# Substitutions in a minibinder against a DUF2750 protein

The starting design is a 67-residue minibinder that lies against its target, a DUF2750 domain-containing protein from Gammaproteobacteria, using two helices and a long C-terminal loop. All structures and changes in binding described here come from computation, not experiment.

Target sequence: MSSGSQIDKFYKEVIEKQVLWFGEFPDGTTLEFEVSDNKVSFPVWSSKSRILRLKKLAPELLSEIKPRGMVWSDFKEHMIPILHEKGRLVNLNLSGKGLTGFDLPLSSLVNNLEAQLSVS

Starting design: MTEEERKLEAFRRRVRELFEEFRDELGDPESVTAFFAAVKQAAKEHGVEYNPANAGVFNRLDDKYAR

The binder's first helix sits near target Pro26 and Arg68. Its second runs from the target's strands, around Trp21 and Met70, to a target helix bearing Asp74, Glu77 and His78. The binder's loop passes that helix and ends beside target Phe33.

Each design is compared with the parent sequence, the best so far, which is initially the starting design.

## 1. Y50S

Is the Y50S design predicted to bind better than the parent sequence, worse, or the same? Worse. In the binder's loop, Tyr50 rests against target His78 and hydrogen-bonds to it. With serine, the binder cannot be placed reliably. Serine keeps a hydroxyl but probably lacks the reach and flat surface to engage the histidine, so Tyr50 stays.

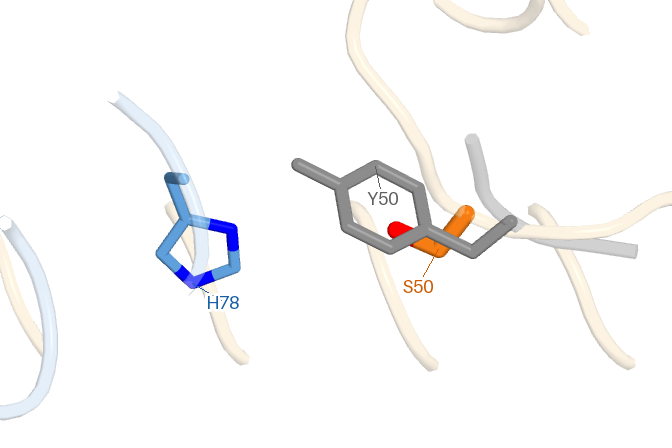
Y50S laid onto the parent's pose, with the old side chain gray, the new one orange and target His78 blue. The close-ups each come from a single predicted structure, whose polar contacts are dashed; a bond that most other predictions lack is treated as absent in the text.

## 2. R67Q

Would R67Q be likely to compromise the binder's hold? Unlikely; the predicted hold stays about the same. The binder's last residue, Arg67, lies against target Phe33 and forms a salt bridge with target Asp103. Glutamine only grazes target Phe33 and Glu34. The bridge seems to add little, perhaps because chain ends are often mobile. The parent sequence is kept.

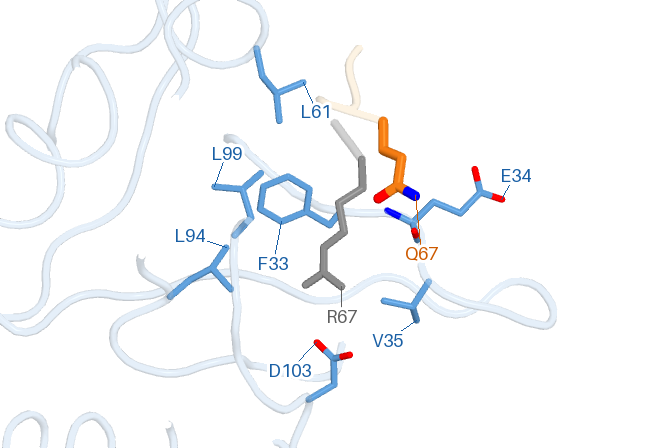
R67Q among target residues including Phe33, Glu34 and Asp103.

## 3. Y50Q

Is predicted binding better after Y50Q, or not? No, it is worse. Glutamine is longer than serine and can also hydrogen-bond, yet it too yields no dependable pose. Both results suggest that target His78 favors a ring and a polar group together at this loop position. Binder Tyr50 remains.

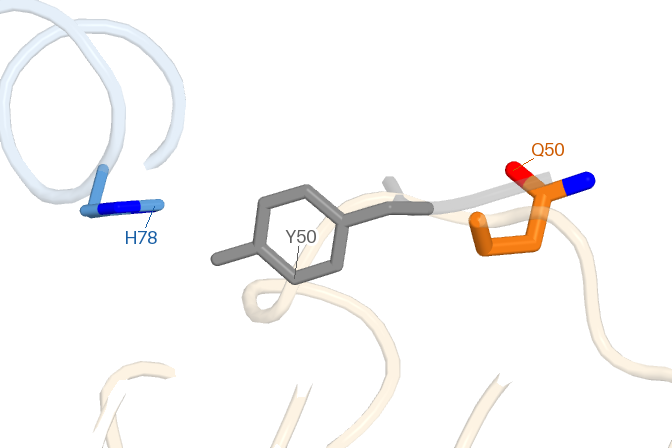
Y50Q beside target His78.

## 4. T33I and Y65E

With T33I and Y65E together, is modelled binding better, worse, or the same? Worse. In the parent sequence, Thr33 of the second helix touches and hydrogen-bonds to target Asp74, while Tyr65 of the loop brushes target Glu32, Phe33 and Glu34. The new design's placement is uncertain. Isoleucine cannot supply that hydrogen bond, and glutamate brings negative charge toward an acidic stretch. Either or both could be responsible, and neither is kept.

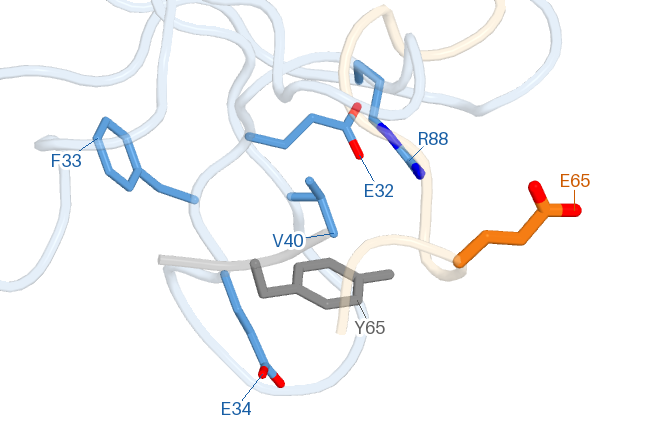
Y65E laid onto the parent's pose, near target Glu32, Phe33 and Glu34.

## 5. A66L

Is A66L likely to loosen the binder's grip? Probably not; the computed grip is about the same. Near the end of the binder's loop, Ala66 scarcely reaches target Phe33, whereas leucine leans on target Glu34. Meanwhile binder Leu61 loses contact with target Thr30, and binder Asp62 nears the similarly charged target Asp27. These effects may cancel, and Ala66 stays.

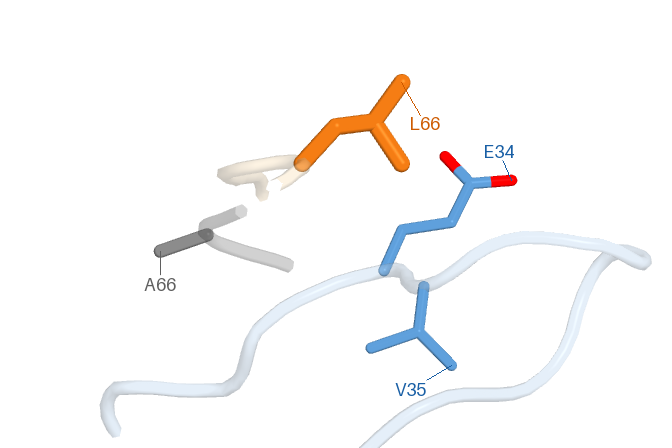
A66L near target Glu34 and Val35, with the old binder laid onto the new pose.

## 6. F58I

Does F58I improve predicted binding, or not? No, it is essentially unchanged. Phe58 in the binder's loop lies against target Arg68, while isoleucine finds no lasting partner. An aromatic ring can pair well with arginine, but this contact appears dispensable. The substitution is set aside.

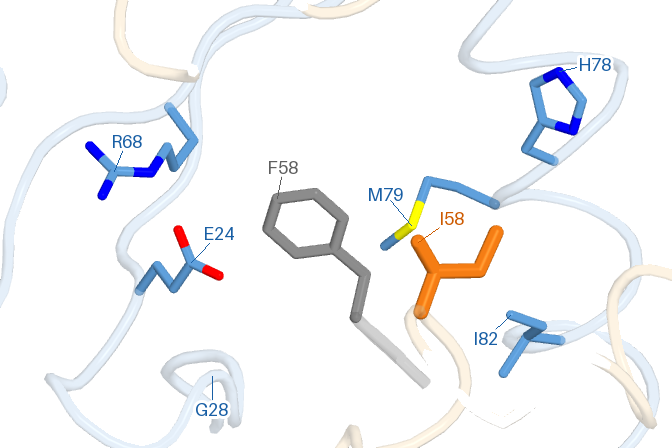
F58I with target residues including Glu24, Arg68, Met79 and Ile82.

## 7. K40L

Should we expect K40L to bind better, worse, or the same? Worse. Lys40, on the binder's second helix, touches target Glu77 and His78 and forms a salt bridge with the glutamate. No trustworthy pose emerges with leucine. A plausible reason is that it offers hydrocarbon surface but no charge to meet the acid. Lys40 is retained.

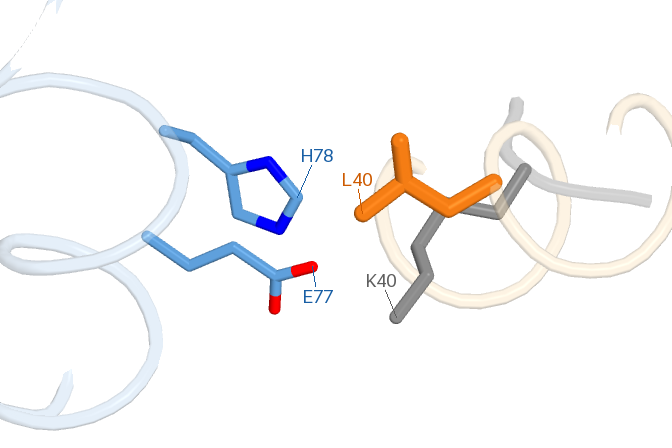
K40L laid onto the parent's pose, beside target Glu77 and His78.

## 8. V32W

Would V32W be likely to compromise the hold? Unlikely; the hold is predicted to tighten greatly. On the binder's second helix, Val32 contacts target Met70. Tryptophan keeps that contact, extends to target Asp74 and hydrogen-bonds to the backbone of target Gly69. Its broad indole ring probably covers surface that valine cannot reach.

Elsewhere, binder Arg23 gains a salt bridge with target Glu24 but approaches the positive target Arg68. Binder Leu26 trades packing against that arginine for a backbone hydrogen bond, and binder Leu61 leaves target Thr30 and Glu32. This design becomes the parent sequence.

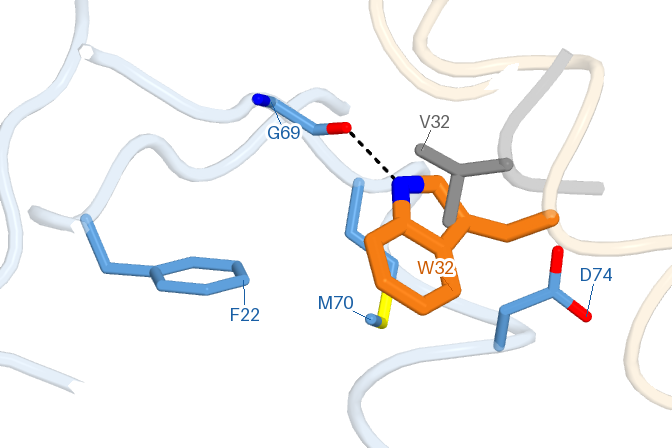
V32W with target Phe22, Gly69, Met70 and Asp74.

## 9. F19K

Is computed binding better after F19K, or not? Yes, far better. Phe19, on the binder's first helix, only skims target Glu24, whereas lysine forms a salt bridge with it. A flexible, positive side chain probably suits this acid better than a nonpolar ring does.

Other shifts may contribute. Binder Trp32 now meets target Arg68, binder Phe58 meets target Glu24, and the backbones of binder Asn59 and target Gly28 hydrogen-bond. Binder Arg23 gives up its bridge but escapes the like charge of target Arg68, and binder Leu26 loses its backbone bond. Lys19 joins Trp32 in the parent sequence.

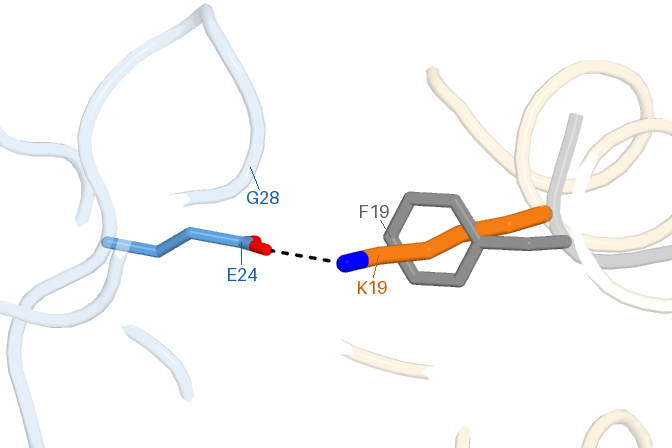
F19K beside target Glu24 and Gly28.

## 10. R67Q

On this parent sequence, is R67Q predicted to be better, worse, or the same? About the same. Binder Arg67 contacts target Phe33 and Leu99 and bridges to target Asp103, while glutamine holds nothing consistently. A backbone hydrogen bond between binder Tyr65 and target Glu34 also disappears. The tail again seems to contribute little, and the parent sequence stands.

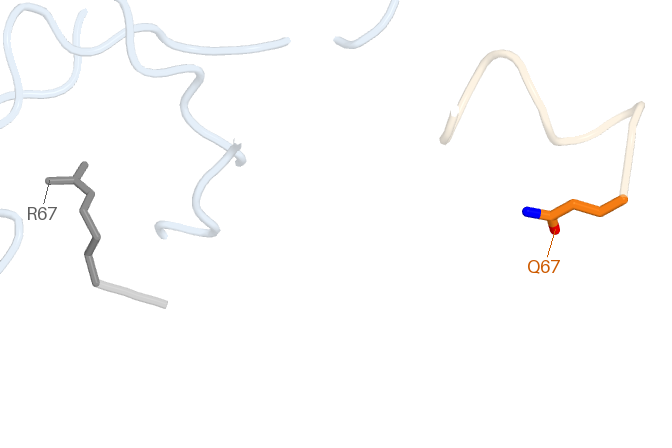
R67Q with the old binder laid onto the new pose and no target residue near enough to draw.

## 11. S31G and R67Q

Would S31G and R67Q together be likely to weaken the hold? Unlikely; it is expected to tighten. Position 31, on the binder's second helix, has no persistent target contact as serine or glycine. The tail loses the same contacts as in the previous design, while binder Leu26 regains its backbone hydrogen bond to target Arg68.

Since R67Q alone changes little, the gain probably involves Gly31, by itself or in combination. Glycine might let the nearby backbone settle differently, but its own contacts offer no explanation. Both substitutions enter the parent sequence.

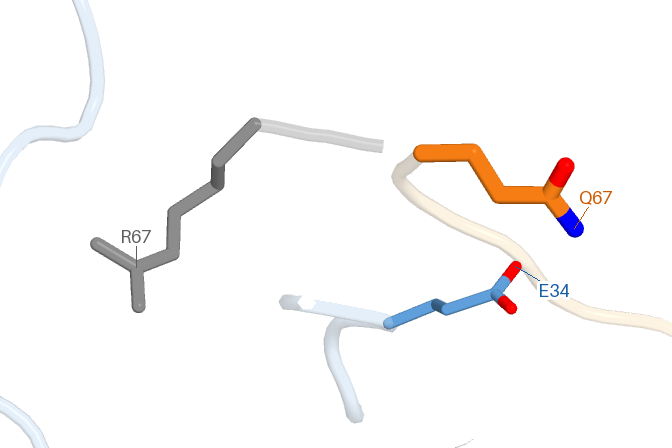
R67Q near target Glu34, with the old binder laid onto the new pose.

## 12. Y65F

Is modelled binding better with Y65F, or not? No, it is much the same. Tyr65 in the binder's loop only brushes the target's Glu32 and Leu61, and phenylalanine makes no stable contact. The hydroxyl appears to do little here. Tyr65 stays.

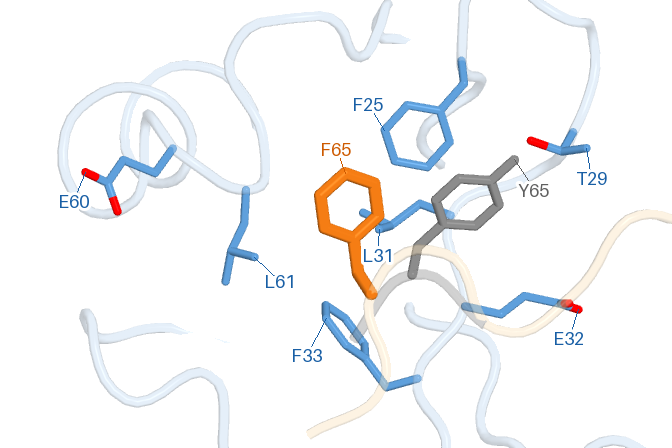
Y65F among target residues including Glu32, Phe33 and Leu61.

## 13. F36L

Is F36L predicted to bind better, worse, or the same? Far worse. From the binder's second helix, Phe36 spans target Met70, Asp74 and His78. Leucine keeps the latter two but misses Met70. Binder Trp32 gains target Phe22, and binder Phe58 gains target Met70 and His78. However, binder Leu26 and Trp32 lose target Arg68, and binder Ala53 loses target Glu85.

Being hydrophobic is apparently not enough: the ring's size and shape may keep the surrounding contacts in place. Phe36 is kept.

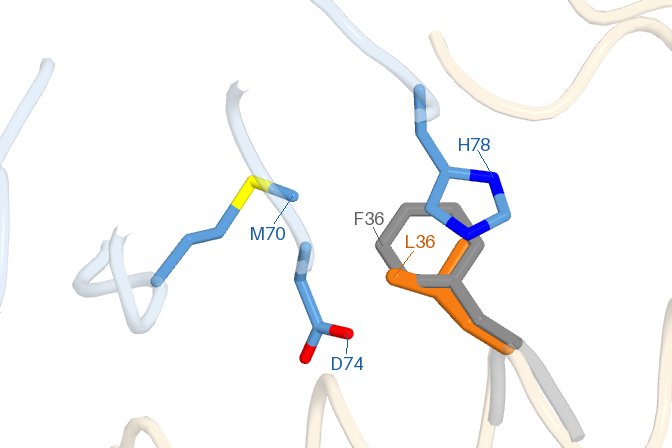
F36L against target Met70, Asp74 and His78.

## 14. N59S

Would N59S be likely to compromise the grip? Unlikely; the predicted grip hardly changes. Asn59 in the binder's loop lies along target Gly28 and Thr29 and hydrogen-bonds to the target backbone at Asp27 and Gly28. The shorter serine only grazes these residues.

In possible compensation, binder Lys19 hydrogen-bonds to the backbone of target Gly28, and binder Arg60 switches its salt bridge from target Glu85 to target Asp27. Asn59 remains.

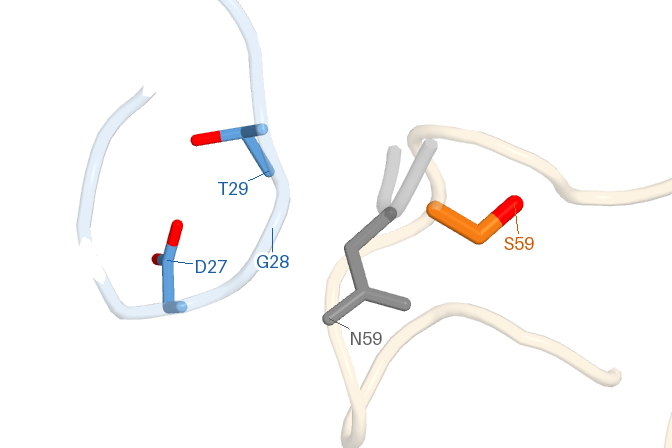
N59S beside target Asp27, Gly28 and Thr29.

## 15. F36Q

Is predicted binding better after F36Q, or not? No, it is far worse. With glutamine replacing the ring that covers target Met70, Asp74 and His78, the binder has no reliable pose. Together with F36L, this suggests that the site needs a large aromatic face, which neither replacement provides. Binder Phe36 stays.

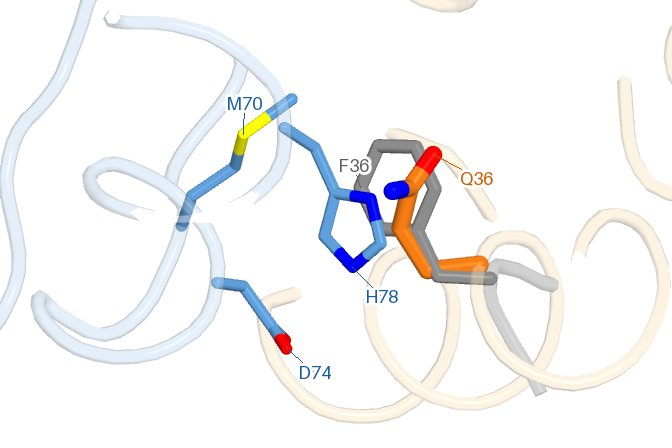
F36Q laid onto the parent's pose, with target Met70, Asp74 and His78.

## 16. A66G

Does A66G leave computed binding better, worse, or the same? About the same. Binder Ala66 makes only glancing contact with target Glu34, and glycine has no regular partner. Binder Arg60 also loses its bridge to target Glu85. Leucine and glycine are both tolerated at this tail position, so size seems unimportant. The parent sequence is unchanged.

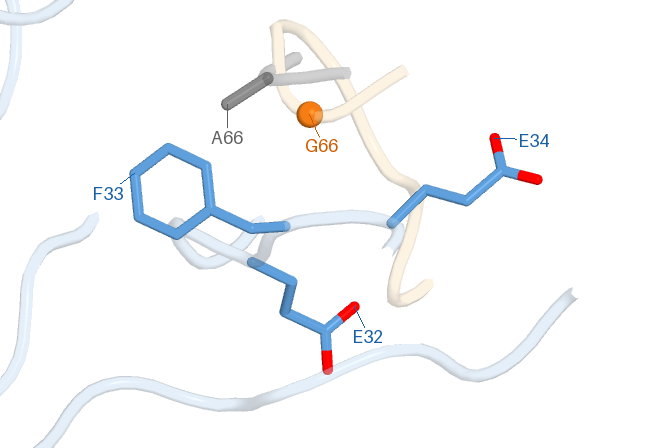
A66G near target Glu32, Phe33 and Glu34.

## 17. W32L

Would W32L be likely to compromise the hold? Yes, the predicted hold weakens greatly. In the parent sequence, Trp32 rests on target Arg68 and Met70, whereas leucine scarcely reaches target Gly69, Met70 and Asp74. Binder Phe58 shifts from target Glu24 to Met70, and the binder loses both the Lys19 salt bridge and the Leu26 backbone bond. Like valine, leucine seems too small for this surface, so Trp32 is retained.

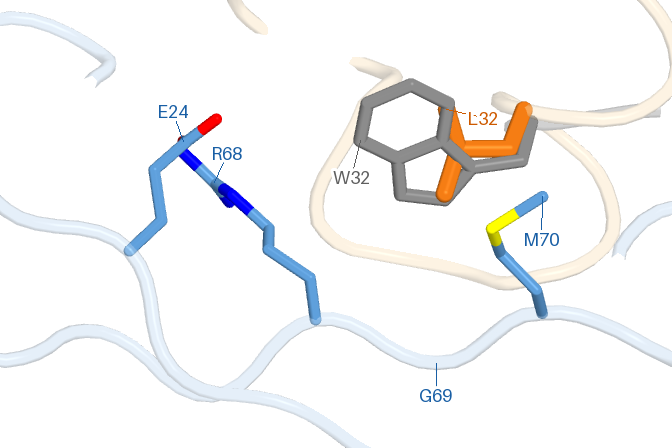
W32L with target Glu24, Arg68, Gly69 and Met70.

## What this target wants from a binder

The best design overall is design 11, which carries F19K, S31G, V32W and R67Q. It is predicted to bind far better than the starting design, and its interface is modelled with confidence.

Final sequence: MTEEERKLEAFRRRVRELKEEFRDELGDPEGWTAFFAAVKQAAKEHGVEYNPANAGVFNRLDDKYAQ

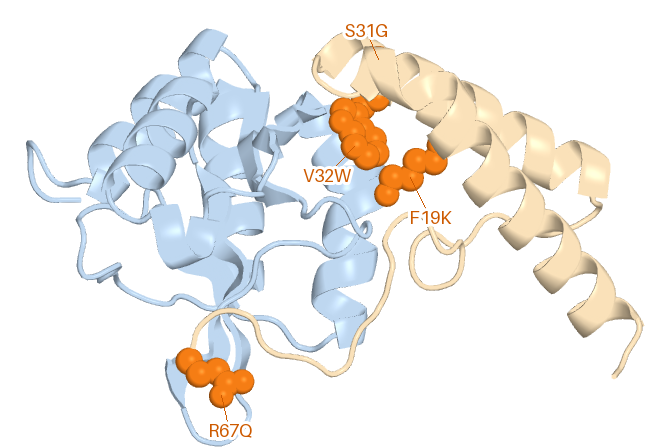
The final complex, with the target pale blue, the binder pale orange and side chains that differ from the start as orange spheres.

The predictions favor large aromatic side chains across the target surface from Arg68 to His78: tryptophan at binder position 32, phenylalanine at 36 and tyrosine at 50. Around them, they favor positive charges facing acids, with binder Lys19 at target Glu24 and binder Lys40 at target Glu77. Binder Gly31 and a hydrogen-bonding Thr33 also look favorable, though each position is changed only in a paired substitution.

Binder positions 59 and 65 to 67 tolerate the single substitutions tried. So does 58, but only the starting design tests it, before its ring settles among target Phe22, Glu24, Thr30, Met79 and Ile82. The predictions argue against smaller side chains at binder positions 32, 36 and 50, against nonpolar residues at 19 and 40, and against combining T33I with Y65E.